A tryptophan on a strand of the target, a DUF5348 domain-containing protein, is the landmark of this binding site. Around it lie a tyrosine, aliphatic side chains and charges of both signs.

Target sequence: MYAELAKNEQGRYALPNGEYFTADDDIEALIKDQWIKTTVHHNNDDYYLVGFADIPMEGLIAKYPNVV

Starting minibinder, 82 residues: QNQQIQQTQQQISSLEQLLRVLARQYRDYANAGDTAGAAETHRQIHRVLARMNELEARLRRLQRRAREASGGRRPRRRRQQQ

Structure prediction before any mutation:
Amino acid sequence: MYAELAKNEQGRYALPNGEYFTADDDIEALIKDQWIKTTVHHNNDDYYLVGFADIPMEGLIAKYPNVV
Amino acid sequence: QNQQIQQTQQQISSLEQLLRVLARQYRDYANAGDTAGAAETHRQIHRVLARMNELEARLRRLQRRAREASGGRRPRRRRQQQ
Repeated sequence: MYAELAKNEQGRYALPNGEYFTADDDIEALIKDQWIKTTVHHNNDDYYLVGFADIPMEGLIAKYPNVV
Repeated sequence: QNQQIQQTQQQISSLEQLLRVLARQYRDYANAGDTAGAAETHRQIHRVLARMNELEARLRRLQRRAREASGGRRPRRRRQQQ
């Protein structure tokens, strides 16, 4: 599932299929021309990507890994 | 054979490379303050995302069919006698 990340009214990031990212979810995001595998975390204010807390999730191109 | 699966995976991989190019192009336009170039690139990105989601759905259908063909058969629905 591929999407541009956009925060909804509840402050959550949803995929086009209606699922939501939550803390500890795996994600692959396109950061500085690279597909980076990381984890979604939450602090007291917002969701962020582990290792990339200074980069807003809003507007990033991402995919949710469909790992079984 | 799984040639359709392989072709679909290859198409997704090619579009991932295109997304890398378009994301870089978008960032360059945004940094330069070129709002028209950024808007056009943003539209291109969304067209590619839509296509990638279509291909991913096709890939899942092909993979499911391959599993069913290998022995995970769904019981046939019996037609009710009139």

That tryptophan, target Trp35, meets the binder's first helix, while the second helix runs along target Met1 to Glu4. Each step edits the binder and is compared with the reference, the best design so far. All structures and outcomes here are predictions from a model, untested by experiment.

## Step 1: Two glutamates

Problem: What follows from E16R in the first helix and E56D in the second?

Solution: The pair is predicted to bind better and becomes the reference. Glu16 contacts target Tyr2 and Lys63, whereas Arg16 forms a salt bridge with target Glu28 and meets Trp35 through packing and a backbone hydrogen bond. The shorter Asp56 loses a hydrogen bond to the backbone of target Met1. Arginine plausibly supplies the gain, though this step cannot separate the edits.

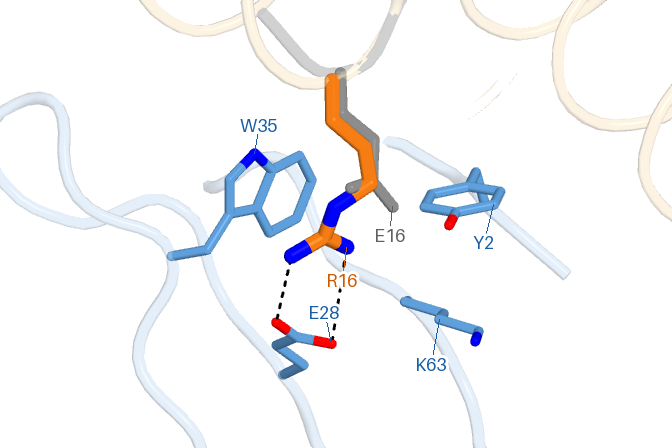
E16R by target Tyr2, Glu28, Trp35 and Lys63, with the old side chain gray, the new orange and the target blue. Throughout, dashed lines are the polar contacts of just the one model drawn; the text goes by what most predictions agree on, which may be fewer bonds.

## Step 2: Leucine at 53

Problem: How does N53L, in the second helix, fare?

Solution: It ranks far lower. Asn53 rests against target Tyr2 and hydrogen-bonds to its backbone. Leucine is similar in size but cannot make that bond, which may be why the binder can no longer be placed reliably.

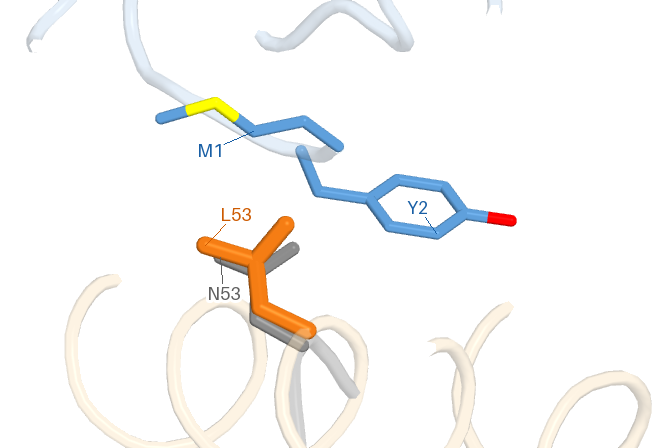
N53L overlaid on the reference pose, by target Met1 and Tyr2.

## Step 3: Two aromatic rings

Problem: What do I45W and N53Y do in the second helix?

Solution: The calculation strongly disfavors them. In the reference, Ile45 touches target Ile61 and Asn53 bonds to the target backbone. The variant's position is uncertain, so crowding and a lost hydrogen bond are only possible causes.

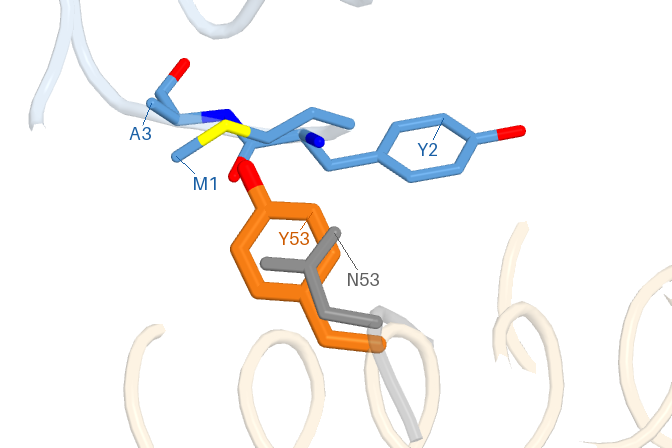
N53Y overlaid on the reference pose, by target Met1, Tyr2 and Ala3.

## Step 4: Lysine and valine

Problem: Do R16K and A23V, both in the first helix, matter?

Solution: Together they are predicted to stabilize the complex, and both are kept. Lys16 preserves the arginine's contacts with target Glu28 and Trp35. Ala23 hardly reaches target Leu30, while Val23 packs against it, suggesting a snugger hydrophobic fit, although neither edit is tested alone.

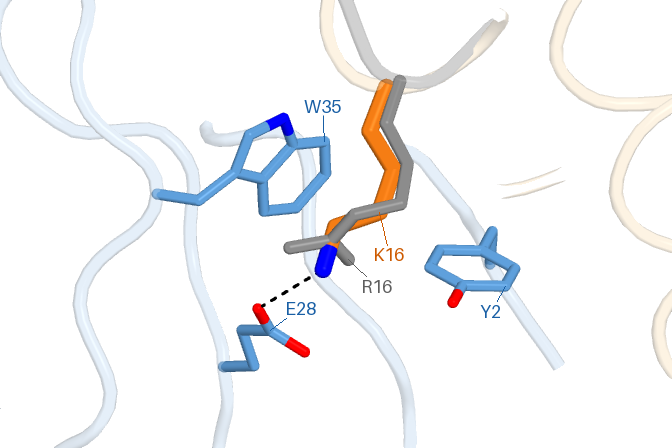
R16K by target Tyr2, Glu28 and Trp35.

## Step 5: Two methionines

Problem: Where do R20M and I45M, one in each helix, leave the design?

Solution: It ranks about the same, so the reference stands. Met20 retains packing with target Leu30 and Trp35 and adds Gln34, but lacks the arginine's hydrogen bond to the backbone of target Asp33. These changes may offset each other. Either residue at 45 only grazes target Ile61.

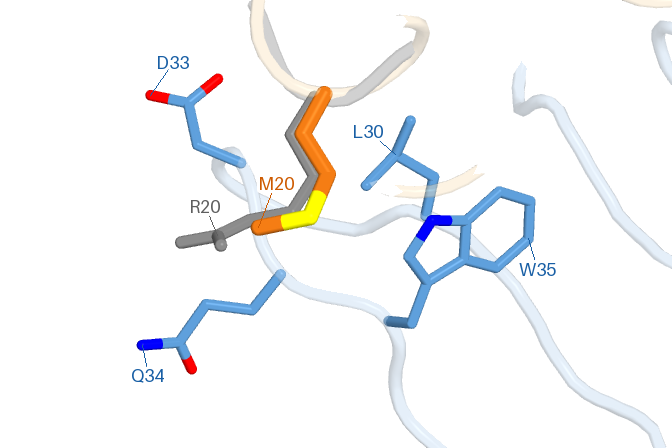
R20M by target Leu30, Asp33, Gln34 and Trp35.

## Step 6: Tyrosine at 42

Problem: Is H42Y, in the second helix, expected to help or hurt?

Solution: It is expected to hurt. Both rings hydrogen-bond to target Glu4, so that contact does not explain the result. Elsewhere, binder Leu49 leaves target Ala3 and binder Arg60 gains a hydrogen bond to target Asn66.

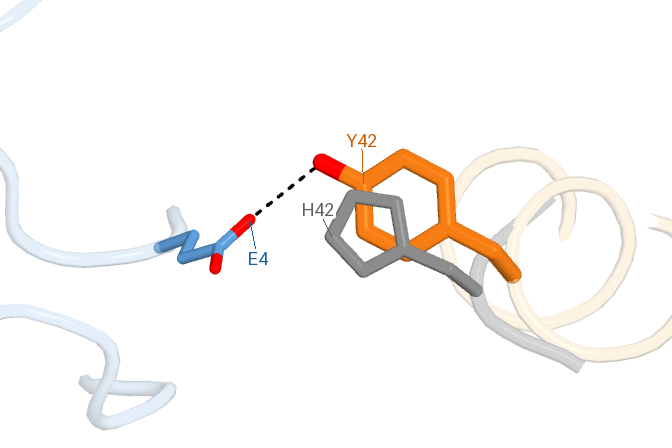
H42Y beside target Glu4.

## Step 7: One turn apart

Problem: How does the second helix take N53F with D56Q?

Solution: Predicted binding is far worse, with no dependable placement. In the reference, Asn53 bonds to the backbone of target Tyr2, and Asp56 pairs with target Lys63. Phenylalanine lacks the amide and glutamine the charge, so either could contribute.

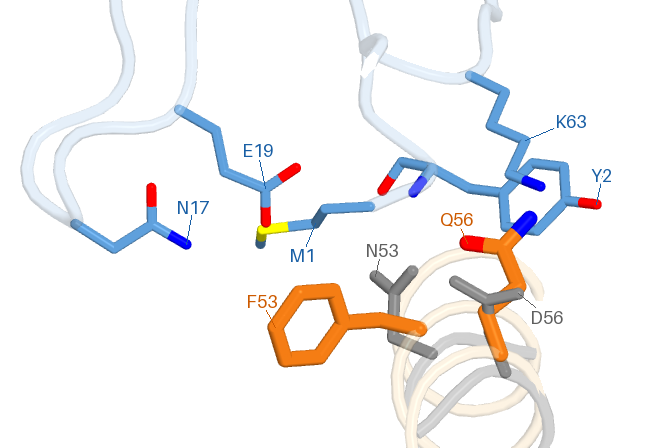
N53F and D56Q overlaid on the reference pose, near target Met1, Tyr2 and Lys63.

## Step 8: Leucine at 46

Problem: What is the effect of H46L in the second helix?

Solution: The calculation favors it, and it joins the reference. His46 hydrogen-bonds to target Glu4, which Leu46 merely brushes. Meanwhile, binder Leu19 gains packing with target Ile61, and binder Arg60 with target Asn66. Better seating, or leucine's preference for helices, may outweigh the lost bond.

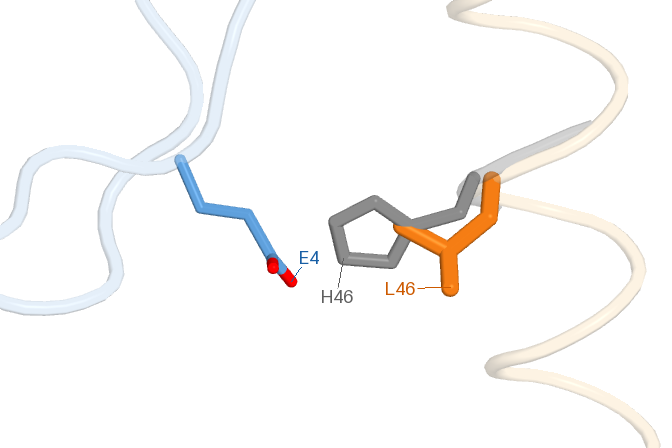
H46L beside target Glu4.

## Step 9: Far-apart positions

Problem: What comes of N2Q in the first helix and R60L in the second?

Solution: The ranking is essentially unchanged, and neither is kept. Binder position 2 makes no lasting contact either way. Leu60 still lies against target Asn66 without the arginine's hydrogen bond, suggesting that this bond is dispensable.

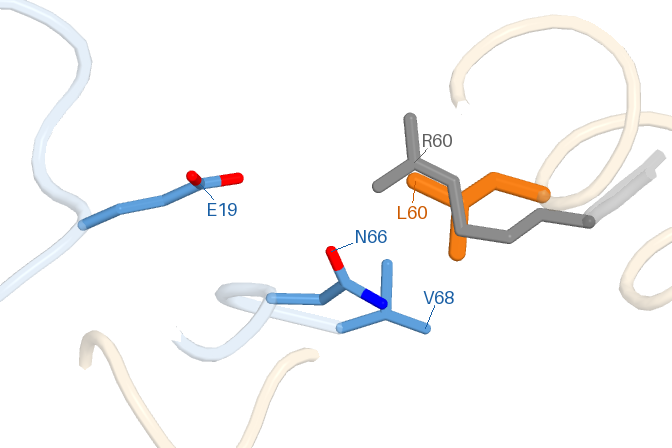
R60L by target Glu19, Asn66 and Val68.

## Step 10: Longer hydrophobic chains

Problem: How do L19M and V23L suit the first helix?

Solution: They are predicted to destabilize the complex greatly. Leu19 touches target Trp35 and Ile61, but Met19 keeps only the tryptophan. Leu23, like valine, contacts target Leu30. Shape probably matters on this nonpolar patch, though either edit could be responsible.

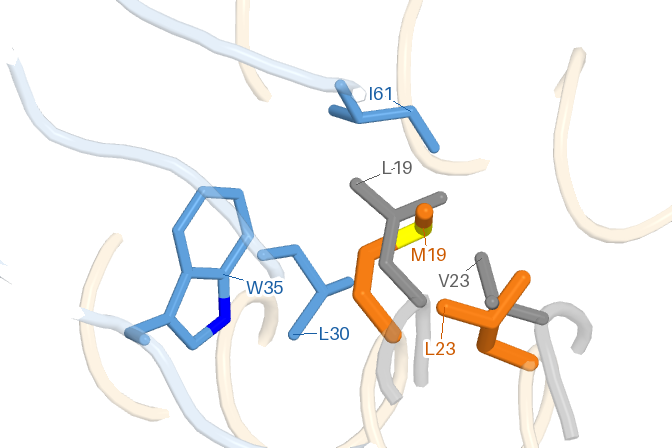
L19M and V23L by target Leu30, Trp35 and Ile61.

## Step 11: Two leucines

Problem: What happens with L19R and L46M?

Solution: The variant ranks far lower, and its bound arrangement is unresolved. Leu46 has little contact to lose, whereas Leu19 sits on target Trp35 and Ile61. Placing a charge on that hydrophobic surface is the likelier cause.

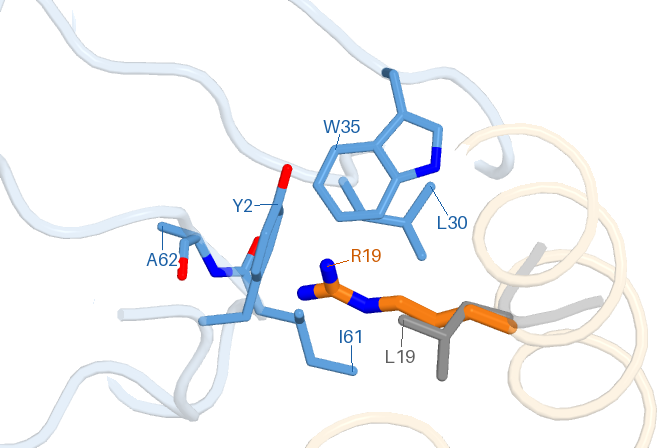
L19R overlaid on the reference pose, near target Leu30, Trp35 and Ile61.

## Step 12: Histidine at 27

Problem: Does R27H, in the first helix, make a difference?

Solution: Predicted binding stays about level, and the reference is retained. Arg27 forms a salt bridge with target Asp33, while His27 has no stable partner. A bridge to a loop may be worth little because water competes for both charges.

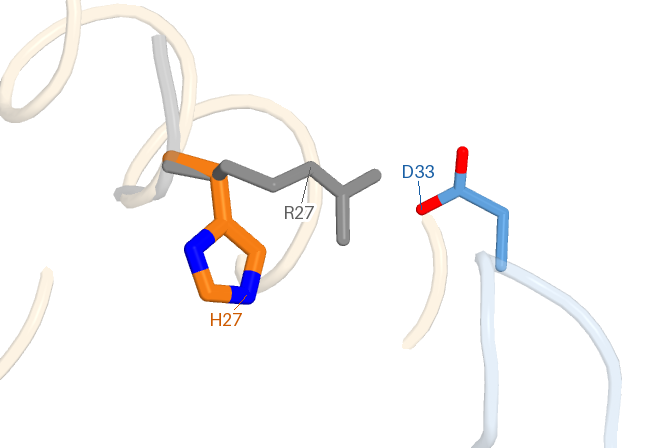
R27H near target Asp33.

## Step 13: Charge at 16

Problem: How does K16E fare on its own?

Solution: It is strongly disfavored by the calculation. Glu16 returns to target Tyr2 and Lys63, giving up the lysine's contacts with target Glu28 and Trp35. Binder Arg20 also leaves that tryptophan. This single edit supports a preference for positive charge at 16.

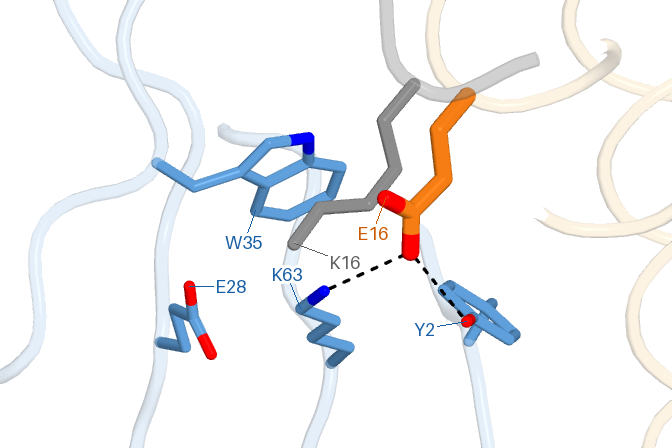
K16E by target Tyr2, Glu28, Trp35 and Lys63.

## Step 14: Exchanging polarity

Problem: What if I12T, in the first helix, accompanies N53L?

Solution: The pair is predicted to bind far worse and yields no trustworthy pose. Ile12 only skims target Tyr2, while Asn53 bonds to its backbone. N53L alone behaves similarly in step 2, so it is probably sufficient here.

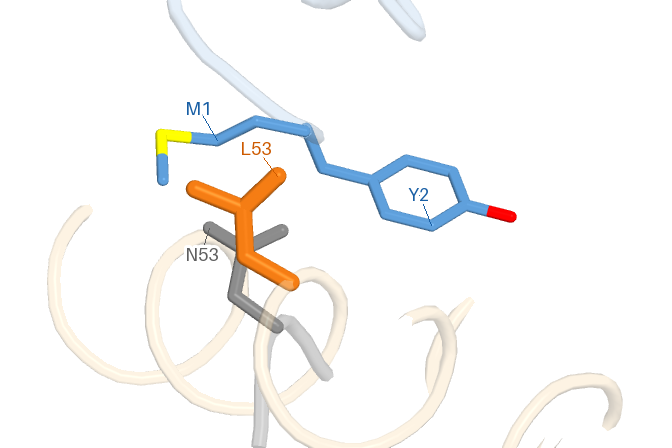
N53L laid onto the reference pose, beside target Met1 and Tyr2.

## Step 15: Facing the acids

Problem: How do R24Q in the first helix and H42I in the second compare with the reference?

Solution: They rank lower. Gln24 scarcely reaches target Asp33, where arginine packs, and Ile42 loses the histidine's hydrogen bond to target Glu4. Either loss could account for the drop.

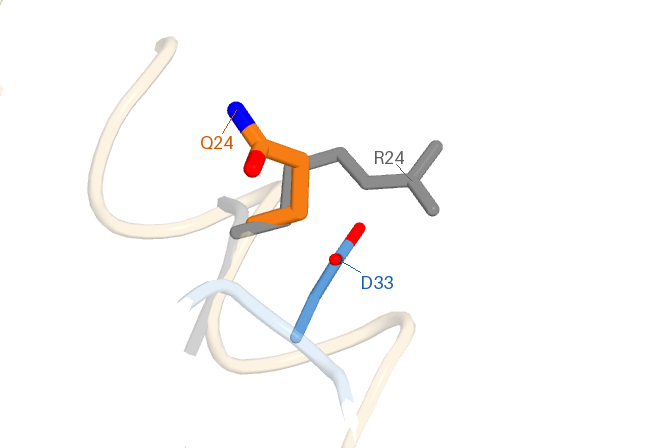
R24Q near target Asp33.

## Step 16: Opposite charges

Problem: What results from combining K16E with H42R?

Solution: The combination is expected to hurt greatly. Arg42 turns a hydrogen bond with target Glu4 into a salt bridge, but Glu16 again abandons target Glu28 and Trp35, and the binder shifts. The new bridge apparently cannot compensate.

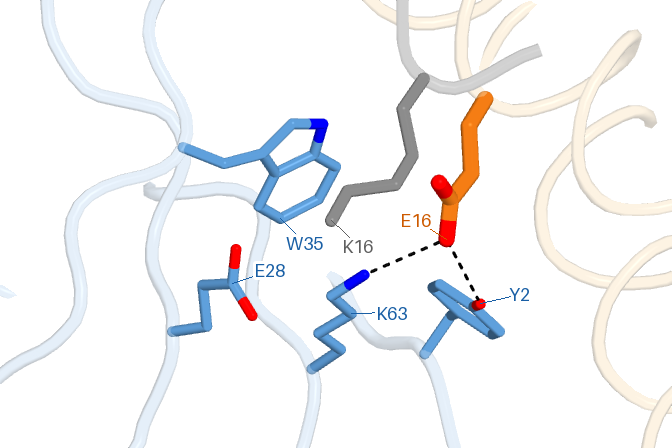
K16E among target Tyr2, Glu28, Trp35 and Lys63.

## Step 17: Moving an arginine

Problem: What do R24A and D56R do together?

Solution: The calculation heavily disfavors them and cannot settle on a pose. Alanine is probably too short to replace Arg24 against target Asp33. Asp56 lies on target Tyr2 near Lys63, whose charge might repel an arginine. Neither explanation is isolated.

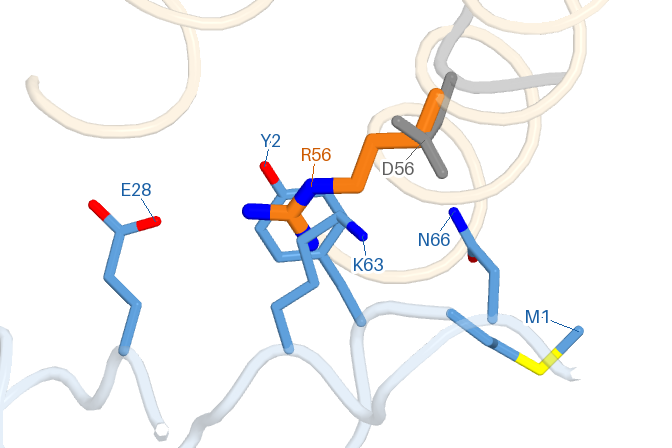
D56R overlaid on the reference pose, near target Tyr2, Glu28 and Lys63.

## Step 18: Alanine at 52

Problem: How does the design respond to M52A in the second helix?

Solution: It is predicted to bind worse. Both residues touch target Tyr2, and some packing is even gained elsewhere, so the contacts give no clear cause. Alanine may simply cover less of the ring.

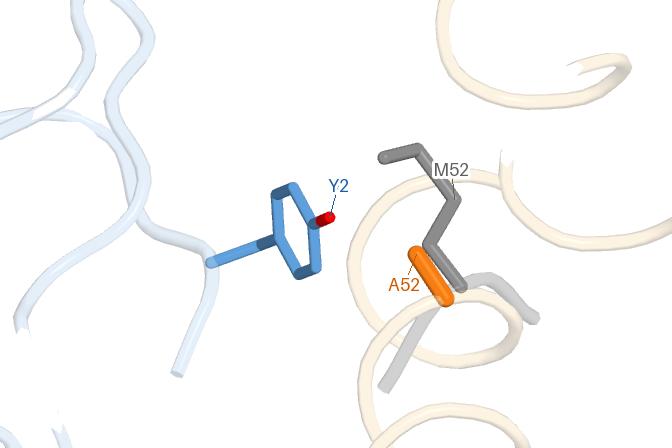
M52A beside target Tyr2.

## What the target wants

The best design comes from step 8. It carries E16K, A23V, H46L and E56D, ranks far higher than the start, and has a confidently predicted interface.

Final sequence: QNQQIQQTQQQISSLKQLLRVLVRQYRDYANAGDTAGAAETHRQILRVLARMNELDARLRRLQRRAREASGGRRPRRRRQQQ

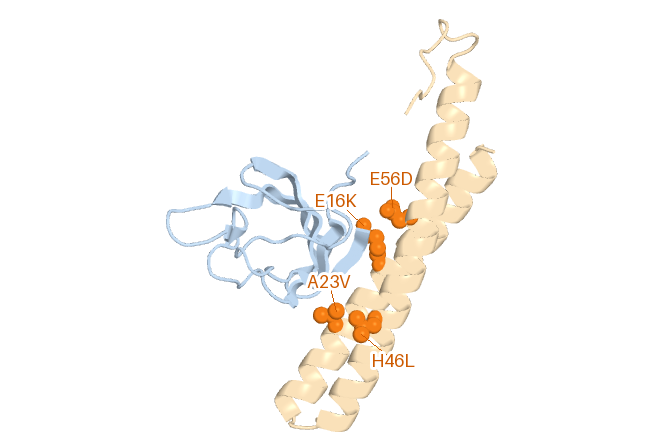
The final complex, target pale blue and binder pale orange, with side chains that differ from the start as orange spheres.

On the binder's first helix, the predictions favor a positive side chain at 16, reaching target Glu28 and Trp35, with Leu19 and Val23 covering target Trp35, Ile61 and Leu30. On the second, they favor the Asn53 amide at the backbone of target Tyr2, Met52 against that tyrosine, His42 by target Glu4, and leucine over histidine at 46. Binder Leu49 and Asp56 also pack on the tyrosine, though their individual worth is untested.

Binder positions 20, 27 and 60 appear tolerant of the replacements tried. The predictions argue against glutamate at 16, hydrophobic or aromatic residues at 53, tyrosine at 42 and alanine at 52. On the weaker evidence of paired edits, they also discourage replacing Leu19, enlarging Val23, shortening Arg24 or putting a positive charge at 56.